Editing an antibody Fv against a DUF4325 domain-containing protein

The target was a DUF4325 domain-containing protein from Clostridium bornimense.

Target sequence: MVKLIVKNITGGNTSQDEATLLKQIIYENLEEYIELDFLGMDKIPSTFFFTLFSDLIYNKGRNFIIDKIKITNLKNPDAYNRMINGTNF

Starting Fv, with heavy (HC) and light (LC) chains each numbered sequentially: VH: EVQLVESGGGLVQPGGSLRLSCVASGLTISKYSMSWVRQAPGKGLEWVSAILRSFGIKYYSDSVKGRFTISRDSSMNTLYLQMDSLRVEDTAVYFCARLALYYNYRLNVLHYAFDYWGQGTLVTVSS VL: QSVVTQPPSVSAAPGQKVTISCSGGSFDRPGFGVSWYQQLPGTAPKLLIYDNNKRPSGIPDRFSGSKSGTSATLDITGLQTGDEADYYCGTFGKPPSYWVFGGGTKLTVL

Backbone model:
Amino acid sequence: MVKLIVKNITGGNTSQDEATLLKQIIYENLEEYIELDFLGMDKIPSTFFFTLFSDLIYNKGRNFIIDKIKITNLKNPDAYNRMINGTNF
Amino acid sequence: EVQLVESGGGLVQPGGSLRLSCVASGLTISKYSMSWVRQAPGKGLEWVSAILRSFGIKYYSDSVKGRFTISRDSSMNTLYLQMDSLRVEDTAVYFCARLALYYNYRLNVLHYAFDYWGQGTLVTVSS
Amino acid sequence: QSVVTQPPSVSAAPGQKVTISCSGGSFDRPGFGVSWYQQLPGTAPKLLIYDNNKRPSGIPDRFSGSKSGTSATLDITGLQTGDEADYYCGTFGKPPSYWVFGGGTKLTVL
């Protein structure tokens, strides 16, 4: 399992450019199980998760992400859960 | 022993096209992220393009996006760079390189390095 | 590419020490390391340092690296004439770049 400390990768920023950077790193590590650790970050906008996962959802499906990626220390899990379960909120 | 051997460079006029090849031995090219890096005469290194090991996702520097296409042929163990709409500023030695990932499980830190390089092939774009 | 700054040149006599600095780019993030490359005249670059301070097999310990805050350094001790080369730092690029190199430092051994 590869643990990605999101704050250390994005500098705590949730802009679309930083989501694109994190997406590239996730793609480099998809042969492993991945933990995304949001420790030290505030609430994450739904647009960040959409930028991060939309292409992977389209190409591999939501179940692939659920199986491969574990989310930890997220202050607003409902935003992620709605996206990954097929709702926009 | 790992070897990367580039070919396909040459003289071409602006607006022309070239296809570069990089034949690998001692590694399976599809198991690694691979990259093209260029160096204009008397200048520093410039990253050009990468193809990821996972899903073959492709990245391009802004200077070449829309004009260059990276690809690979796993059966020939070869990396390609198709260069279209060439400009004088594309004049450079083009290196093929492997991007290696080093993960520190104790610190949870990812490090990337180009650990193998070809010797390069020269592309000259002039009238 | 994002700007990564290195001094354009350094020089010292055989047996002495030089330090080459690298700053800017994405290595201001704790999640990324810096790598260093040696390019001898007329040759391809060679990996010299990875993971900030680690040497590949075959690289002597007179080459050392460090990263602190937003800057990284390469130290070369016991300089030899064969160390005359261009030296580049590199790191994973911030968007829109995938990878970024410093501008390079020419080392002259007097």

All structures and binding outcomes were computed predictions, not laboratory measurements.

Trial 1 combined HC F55W, HC Y59W and LC F32D. The predicted call: far worse. HC F55 had rested against target L30, K60 and F64, HC Y59 against target Q24, and LC F32 against target I9, L21 and I25. Aspartate would suit that last, nonpolar patch poorly, but the variant could not be placed reliably, leaving the cause unresolved.

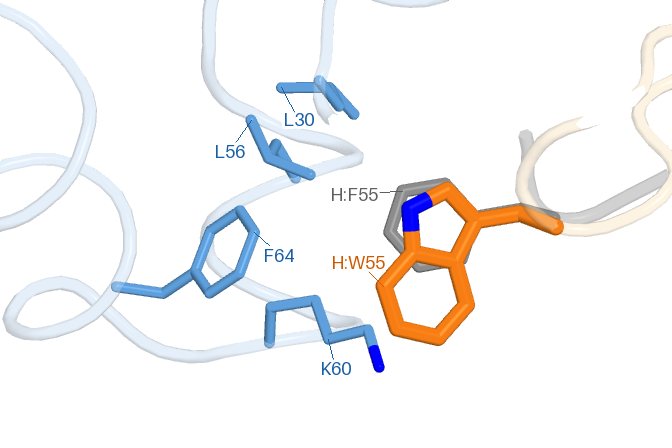
HC F55W, overlaid on the earlier pose near target L30, L56, K60 and F64, with the old side chain gray, the new one orange and target residues blue. Throughout, dashed lines are the polar contacts of just the one model drawn; the text counts only contacts that most of the models share.

In trial 2, HC L52W was predicted to leave the binder about as potent at binding as the current lead. Leucine had touched target Y27 and E28. Tryptophan touched target Q24 and E28, while HC F55 picked up target Y27. The larger ring apparently just redistributed contacts, and it was not kept.

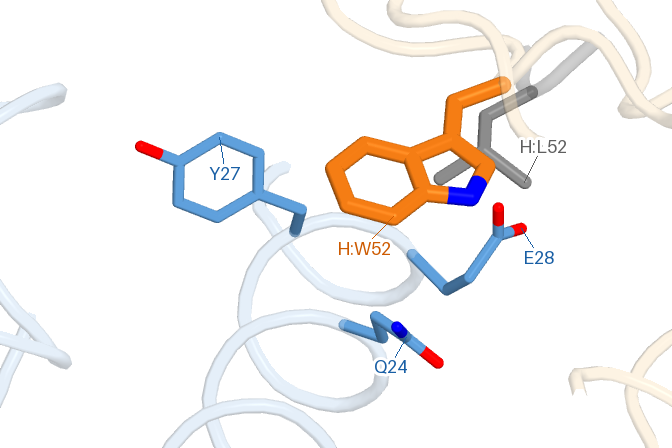
HC L52W with target Q24, Y27 and E28.

Trial 3 made HC F55L, HC N108D and LC F32Y, which probably left the binder holding the target far less tightly, by the prediction. The edits altered both aromatic contacts with the target's nonpolar patches and put an acid beside target K3. No dependable pose emerged to separate their effects.

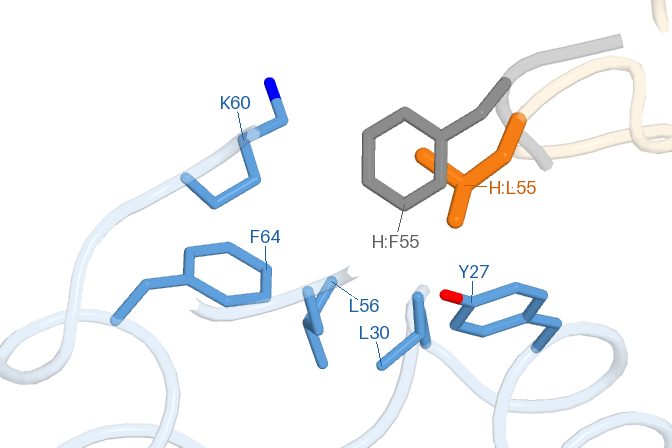
HC F55L, overlaid on the earlier pose near target Y27, L30, L56, K60 and F64.

Trial 4 paired HC S33T with LC K94R. The computed call: no real difference. LC R94 formed a salt bridge with target E18, where lysine had made no stable contact, and HC Y112 gained a hydrogen bond to target N29. HC T33, however, only grazed target E28, to which serine had hydrogen-bonded. Gains and losses may have cancelled, and the current lead stood.

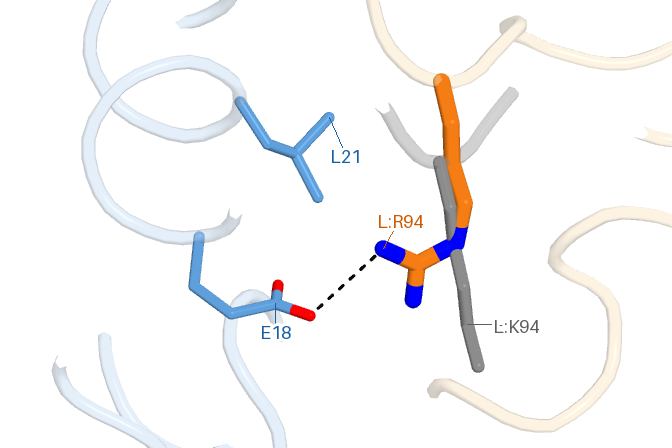
LC K94R with target E18 and L21.

In trial 5, HC K31H, S33T and R53K were predicted to render the binder more potent at binding. HC K53 kept arginine's hydrogen bond to the backbone of target E28, packed against that residue and added a salt bridge to target E31. HC position 31 still made no lasting contact, and HC T33 again only brushed target E28. Lysine plausibly suited this acidic stretch, though its effect was not isolated. All three edits entered the current lead.

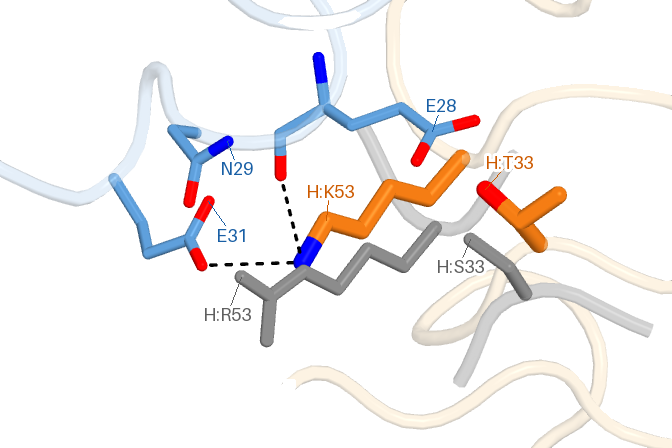
HC R53K and S33T with target E28, N29 and E31.

Trial 6 introduced HC Y103R, LC G33S and LC Y98P, and the model suggested much looser binding. HC R103 stayed against target V2 but traded tyrosine's hydrogen bond to the backbone of target K3 for one to target N29. LC S33 stayed off the target, and LC P98 still touched target Q24. HC K53 also lost its hold on target E28, so the lost backbone bonds may have contributed.

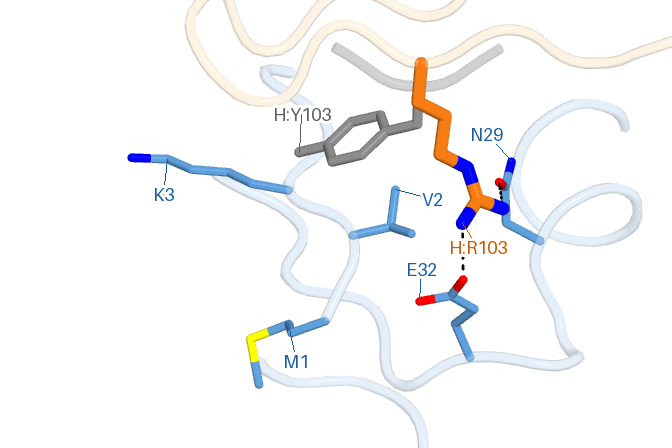
HC Y103R with target V2, K3 and N29.

Trial 7 combined HC L101S, LC R29Y and LC P95H. The predicted call: far worse. LC R29 had paired with target E18, a salt bridge tyrosine cannot make. LC P95 had lain against target D17, E18 and L21, while HC L101 had scarcely reached target N29. The variant's pose was too uncertain to blame any one edit.

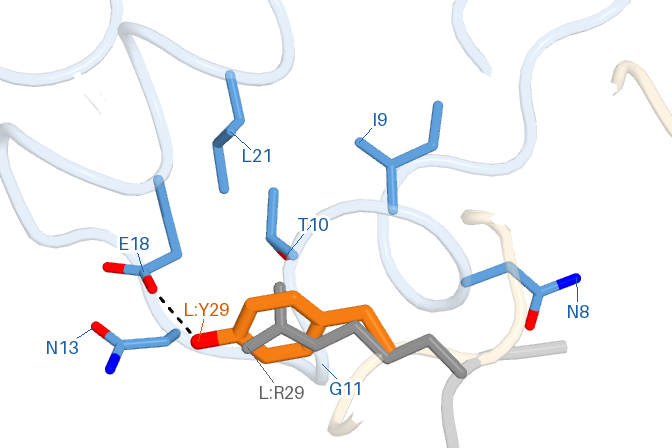
LC R29Y with target I9, T10, G11 and E18.

In trial 8, HC F55Y was predicted to make the binder less potent at binding. The ring kept its contacts with target Y27, L30, L56 and K60 but lost target N59. The added hydroxyl found no hydrogen-bond partner on the target and may have been costly to bury in this largely nonpolar site. The edit was dropped.

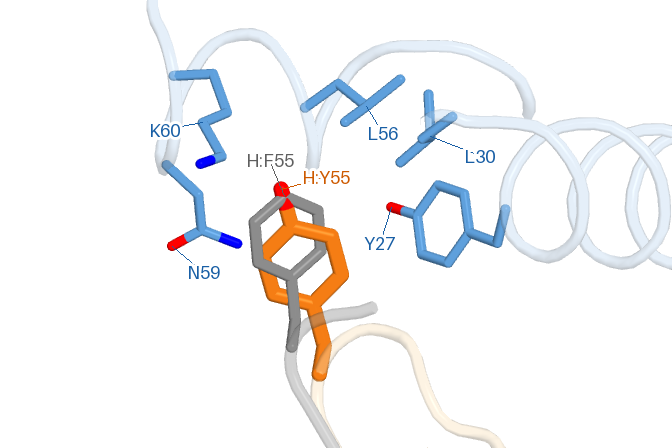
HC F55Y with target Y27, L30, L56, N59 and K60.

Trial 9 paired HC F55Q with LC P30N, which probably loosened binding greatly, according to the model. Polar amides replaced the ring lying against target L30 and L56 and the proline touching target N8. Lost nonpolar packing or a floppier loop could have been responsible, but there was no trustworthy pose to check.

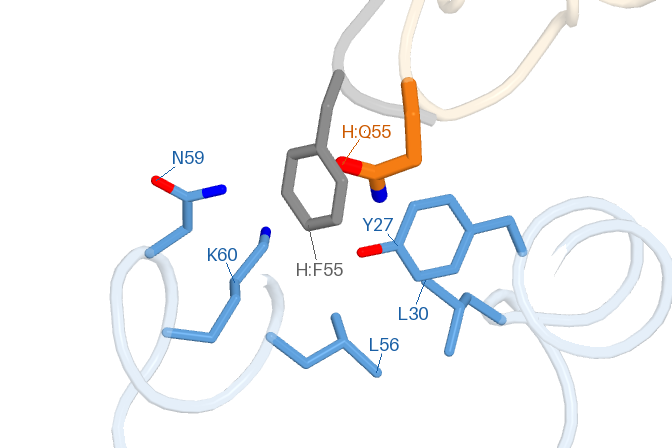
HC F55Q with target Y27, L30, L56 and K60.

Trial 10 made HC L101S and Y112F. The computed call: far better. HC S101 packed against target E28, where leucine had only skimmed target N29. HC F112 gave up tyrosine's hydrogen bond to target N29, kept target E28 and reached the nonpolar target I25. Along the same loop, CDR-H3, the backbone of HC L107 bonded to target N8, and HC N108 paired backbone to backbone with target I5. The loop appeared to have settled against the target's strand, and both edits joined the current lead.

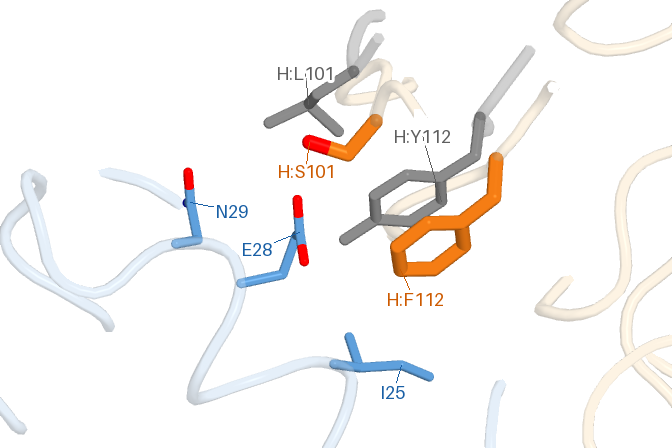
HC Y112F and L101S with target I25, E28 and N29.

In trial 11, LC G31T was expected to render the binder less potent at binding. Glycine had made a backbone-to-backbone hydrogen bond with target N8, whereas threonine only grazed target N8 and I9. The backbone bonds from HC L107 and N108 also disappeared. A branched side chain likely prevented the close approach that glycine allowed.

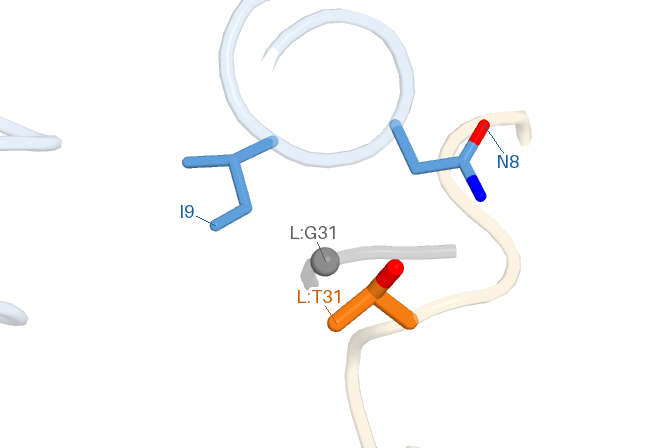
LC G31T with target N8 and I9.

Trial 12 paired LC R29Q with LC P96L, and the predicted binding was less tight. LC R29 had hydrogen-bonded to the backbone of target I9 and T10 and formed a salt bridge with target E18. The shorter, neutral glutamine made only glancing contact. LC L96 lost proline's faint touch on target D17. Losing arginine seemed the likelier cause, though the edits were not separated.

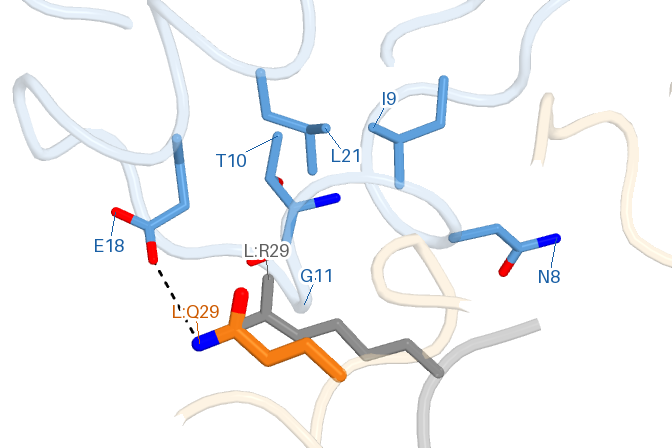
LC R29Q with target I9, T10, G11 and E18.

Trial 13 reverted one position with HC S101L. The predicted call: far worse. Leucine still touched target E28, but the hydrogen bonds from HC Y103 to target K3 and HC L107 to target N8 were gone. This isolated serine's value alongside HC F112, and suggested that its small size let the rest of the loop seat properly. Serine stayed.

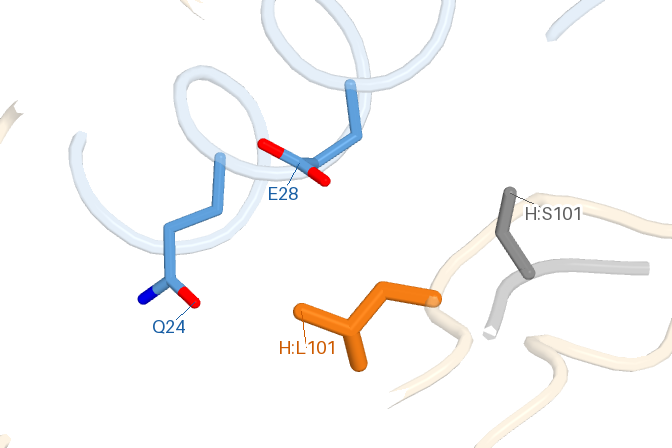
HC S101L with target Q24 and E28.

In trial 14, HC Y59W was predicted to leave the binder far less potent at binding. Both rings packed against target T20 and Q24, so the local contacts did not explain the drop. HC L107 lost its bond to target N8, hinting that the extra bulk may have shifted the fit elsewhere.

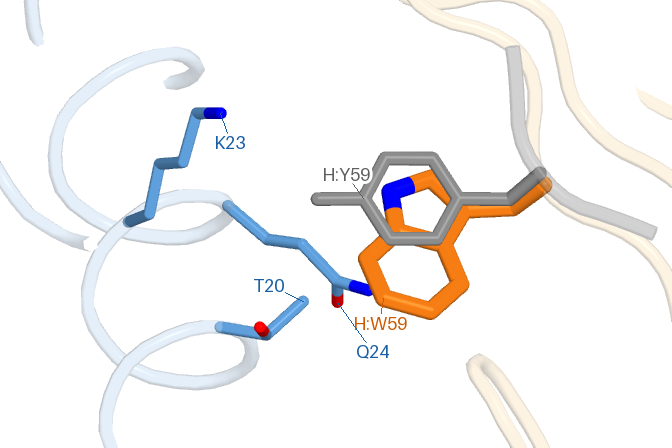
HC Y59W with target T20, K23 and Q24.

Trial 15 combined HC Y103I, HC N108Y and LC R29F, which in the model probably weakened binding. HC I103 kept target V2 but lost target K3. LC F29 still touched target T10 and G11 but lacked arginine's hydrogen bonds and salt bridge, although LC K94 took over target E18. HC Y108 kept asparagine's contacts and added target L4. The lost polar bonds may have outweighed the gains, and none of the edits was retained.

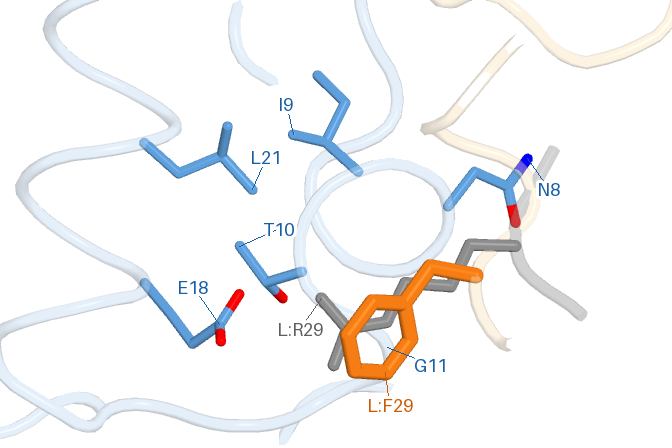
LC R29F with target I9, T10, G11 and E18.

Trial 16 made HC N108Y alone. The computed call: better. Like asparagine, tyrosine packed against target K3 and I5 and kept the backbone pairing with I5, while HC V109 gained contact with target N8. The ring probably covered the strand more fully. This became the current lead, and suggested that the loss in trial 15 came from the other edits.

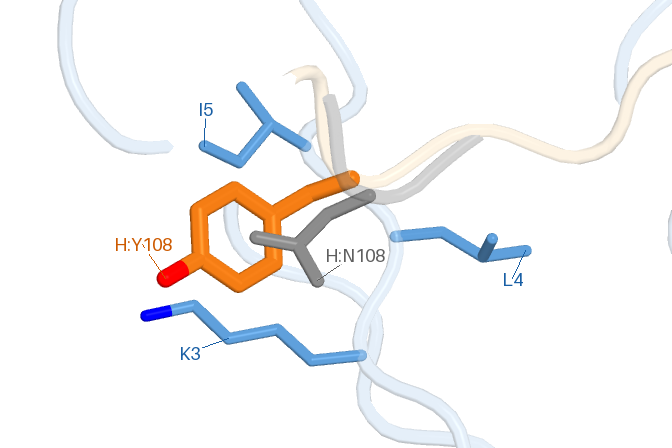
HC N108Y with target K3, L4 and I5.

In trial 17, HC Y59V and L107D were predicted to render the binder far less potent at binding. Valine hardly reached target Q24. Aspartate lost leucine's backbone bond to target N8, and HC Y108 came unpaired from target I5. A shortened contact and a charge disturbing the loop were both plausible causes.

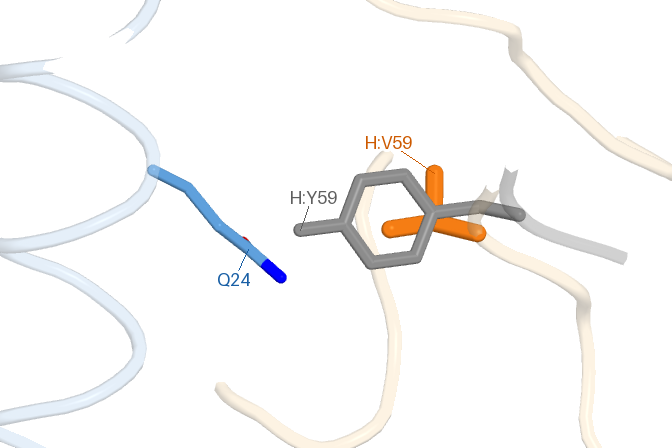
HC Y59V with target Q24.

The best design overall came from trial 16 and carried HC K31H, S33T, R53K, L101S, N108Y and Y112F, with the LC unchanged. It was predicted to bind far better than the start, with a confidently modelled interface.

Final sequence: VH: EVQLVESGGGLVQPGGSLRLSCVASGLTISHYTMSWVRQAPGKGLEWVSAILKSFGIKYYSDSVKGRFTISRDSSMNTLYLQMDSLRVEDTAVYFCARLASYYNYRLYVLHFAFDYWGQGTLVTVSS VL: QSVVTQPPSVSAAPGQKVTISCSGGSFDRPGFGVSWYQQLPGTAPKLLIYDNNKRPSGIPDRFSGSKSGTSATLDITGLQTGDEADYYCGTFGKPPSYWVFGGGTKLTVL

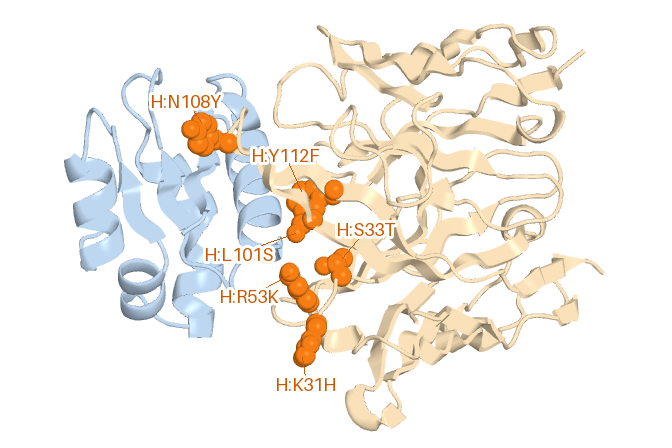
The whole final complex, with the target pale blue, the binder pale orange and the changed side chains as orange spheres.

The predictions favored a CDR-H3 hydrogen-bonded along target K3, I5 and N8 through HC Y103, Y108 and L107, with a small serine at HC 101 and an aromatic ring at HC 108. Across the target's helix, the best design set HC F112 against target E28, HC Y59 against target Q24, and LC F32 and F92 against target L21. HC T33 and LC Y98 hydrogen-bonded to target E28.

At the flanks, the predictions favored positive side chains facing acids: HC K53 at target E31 and LC R29 at target E18, though neither was tested alone. They also favored phenylalanine at HC 55, against target Y27, L30 and L56, and glycine at LC 31, beside target N8. The clearest things to avoid were added bulk at HC 59, HC 101 or LC 31 and a hydroxyl on the HC 55 ring. Edits that broke the backbone bonds to the target's N-terminal stretch repeatedly came with weaker predicted binding.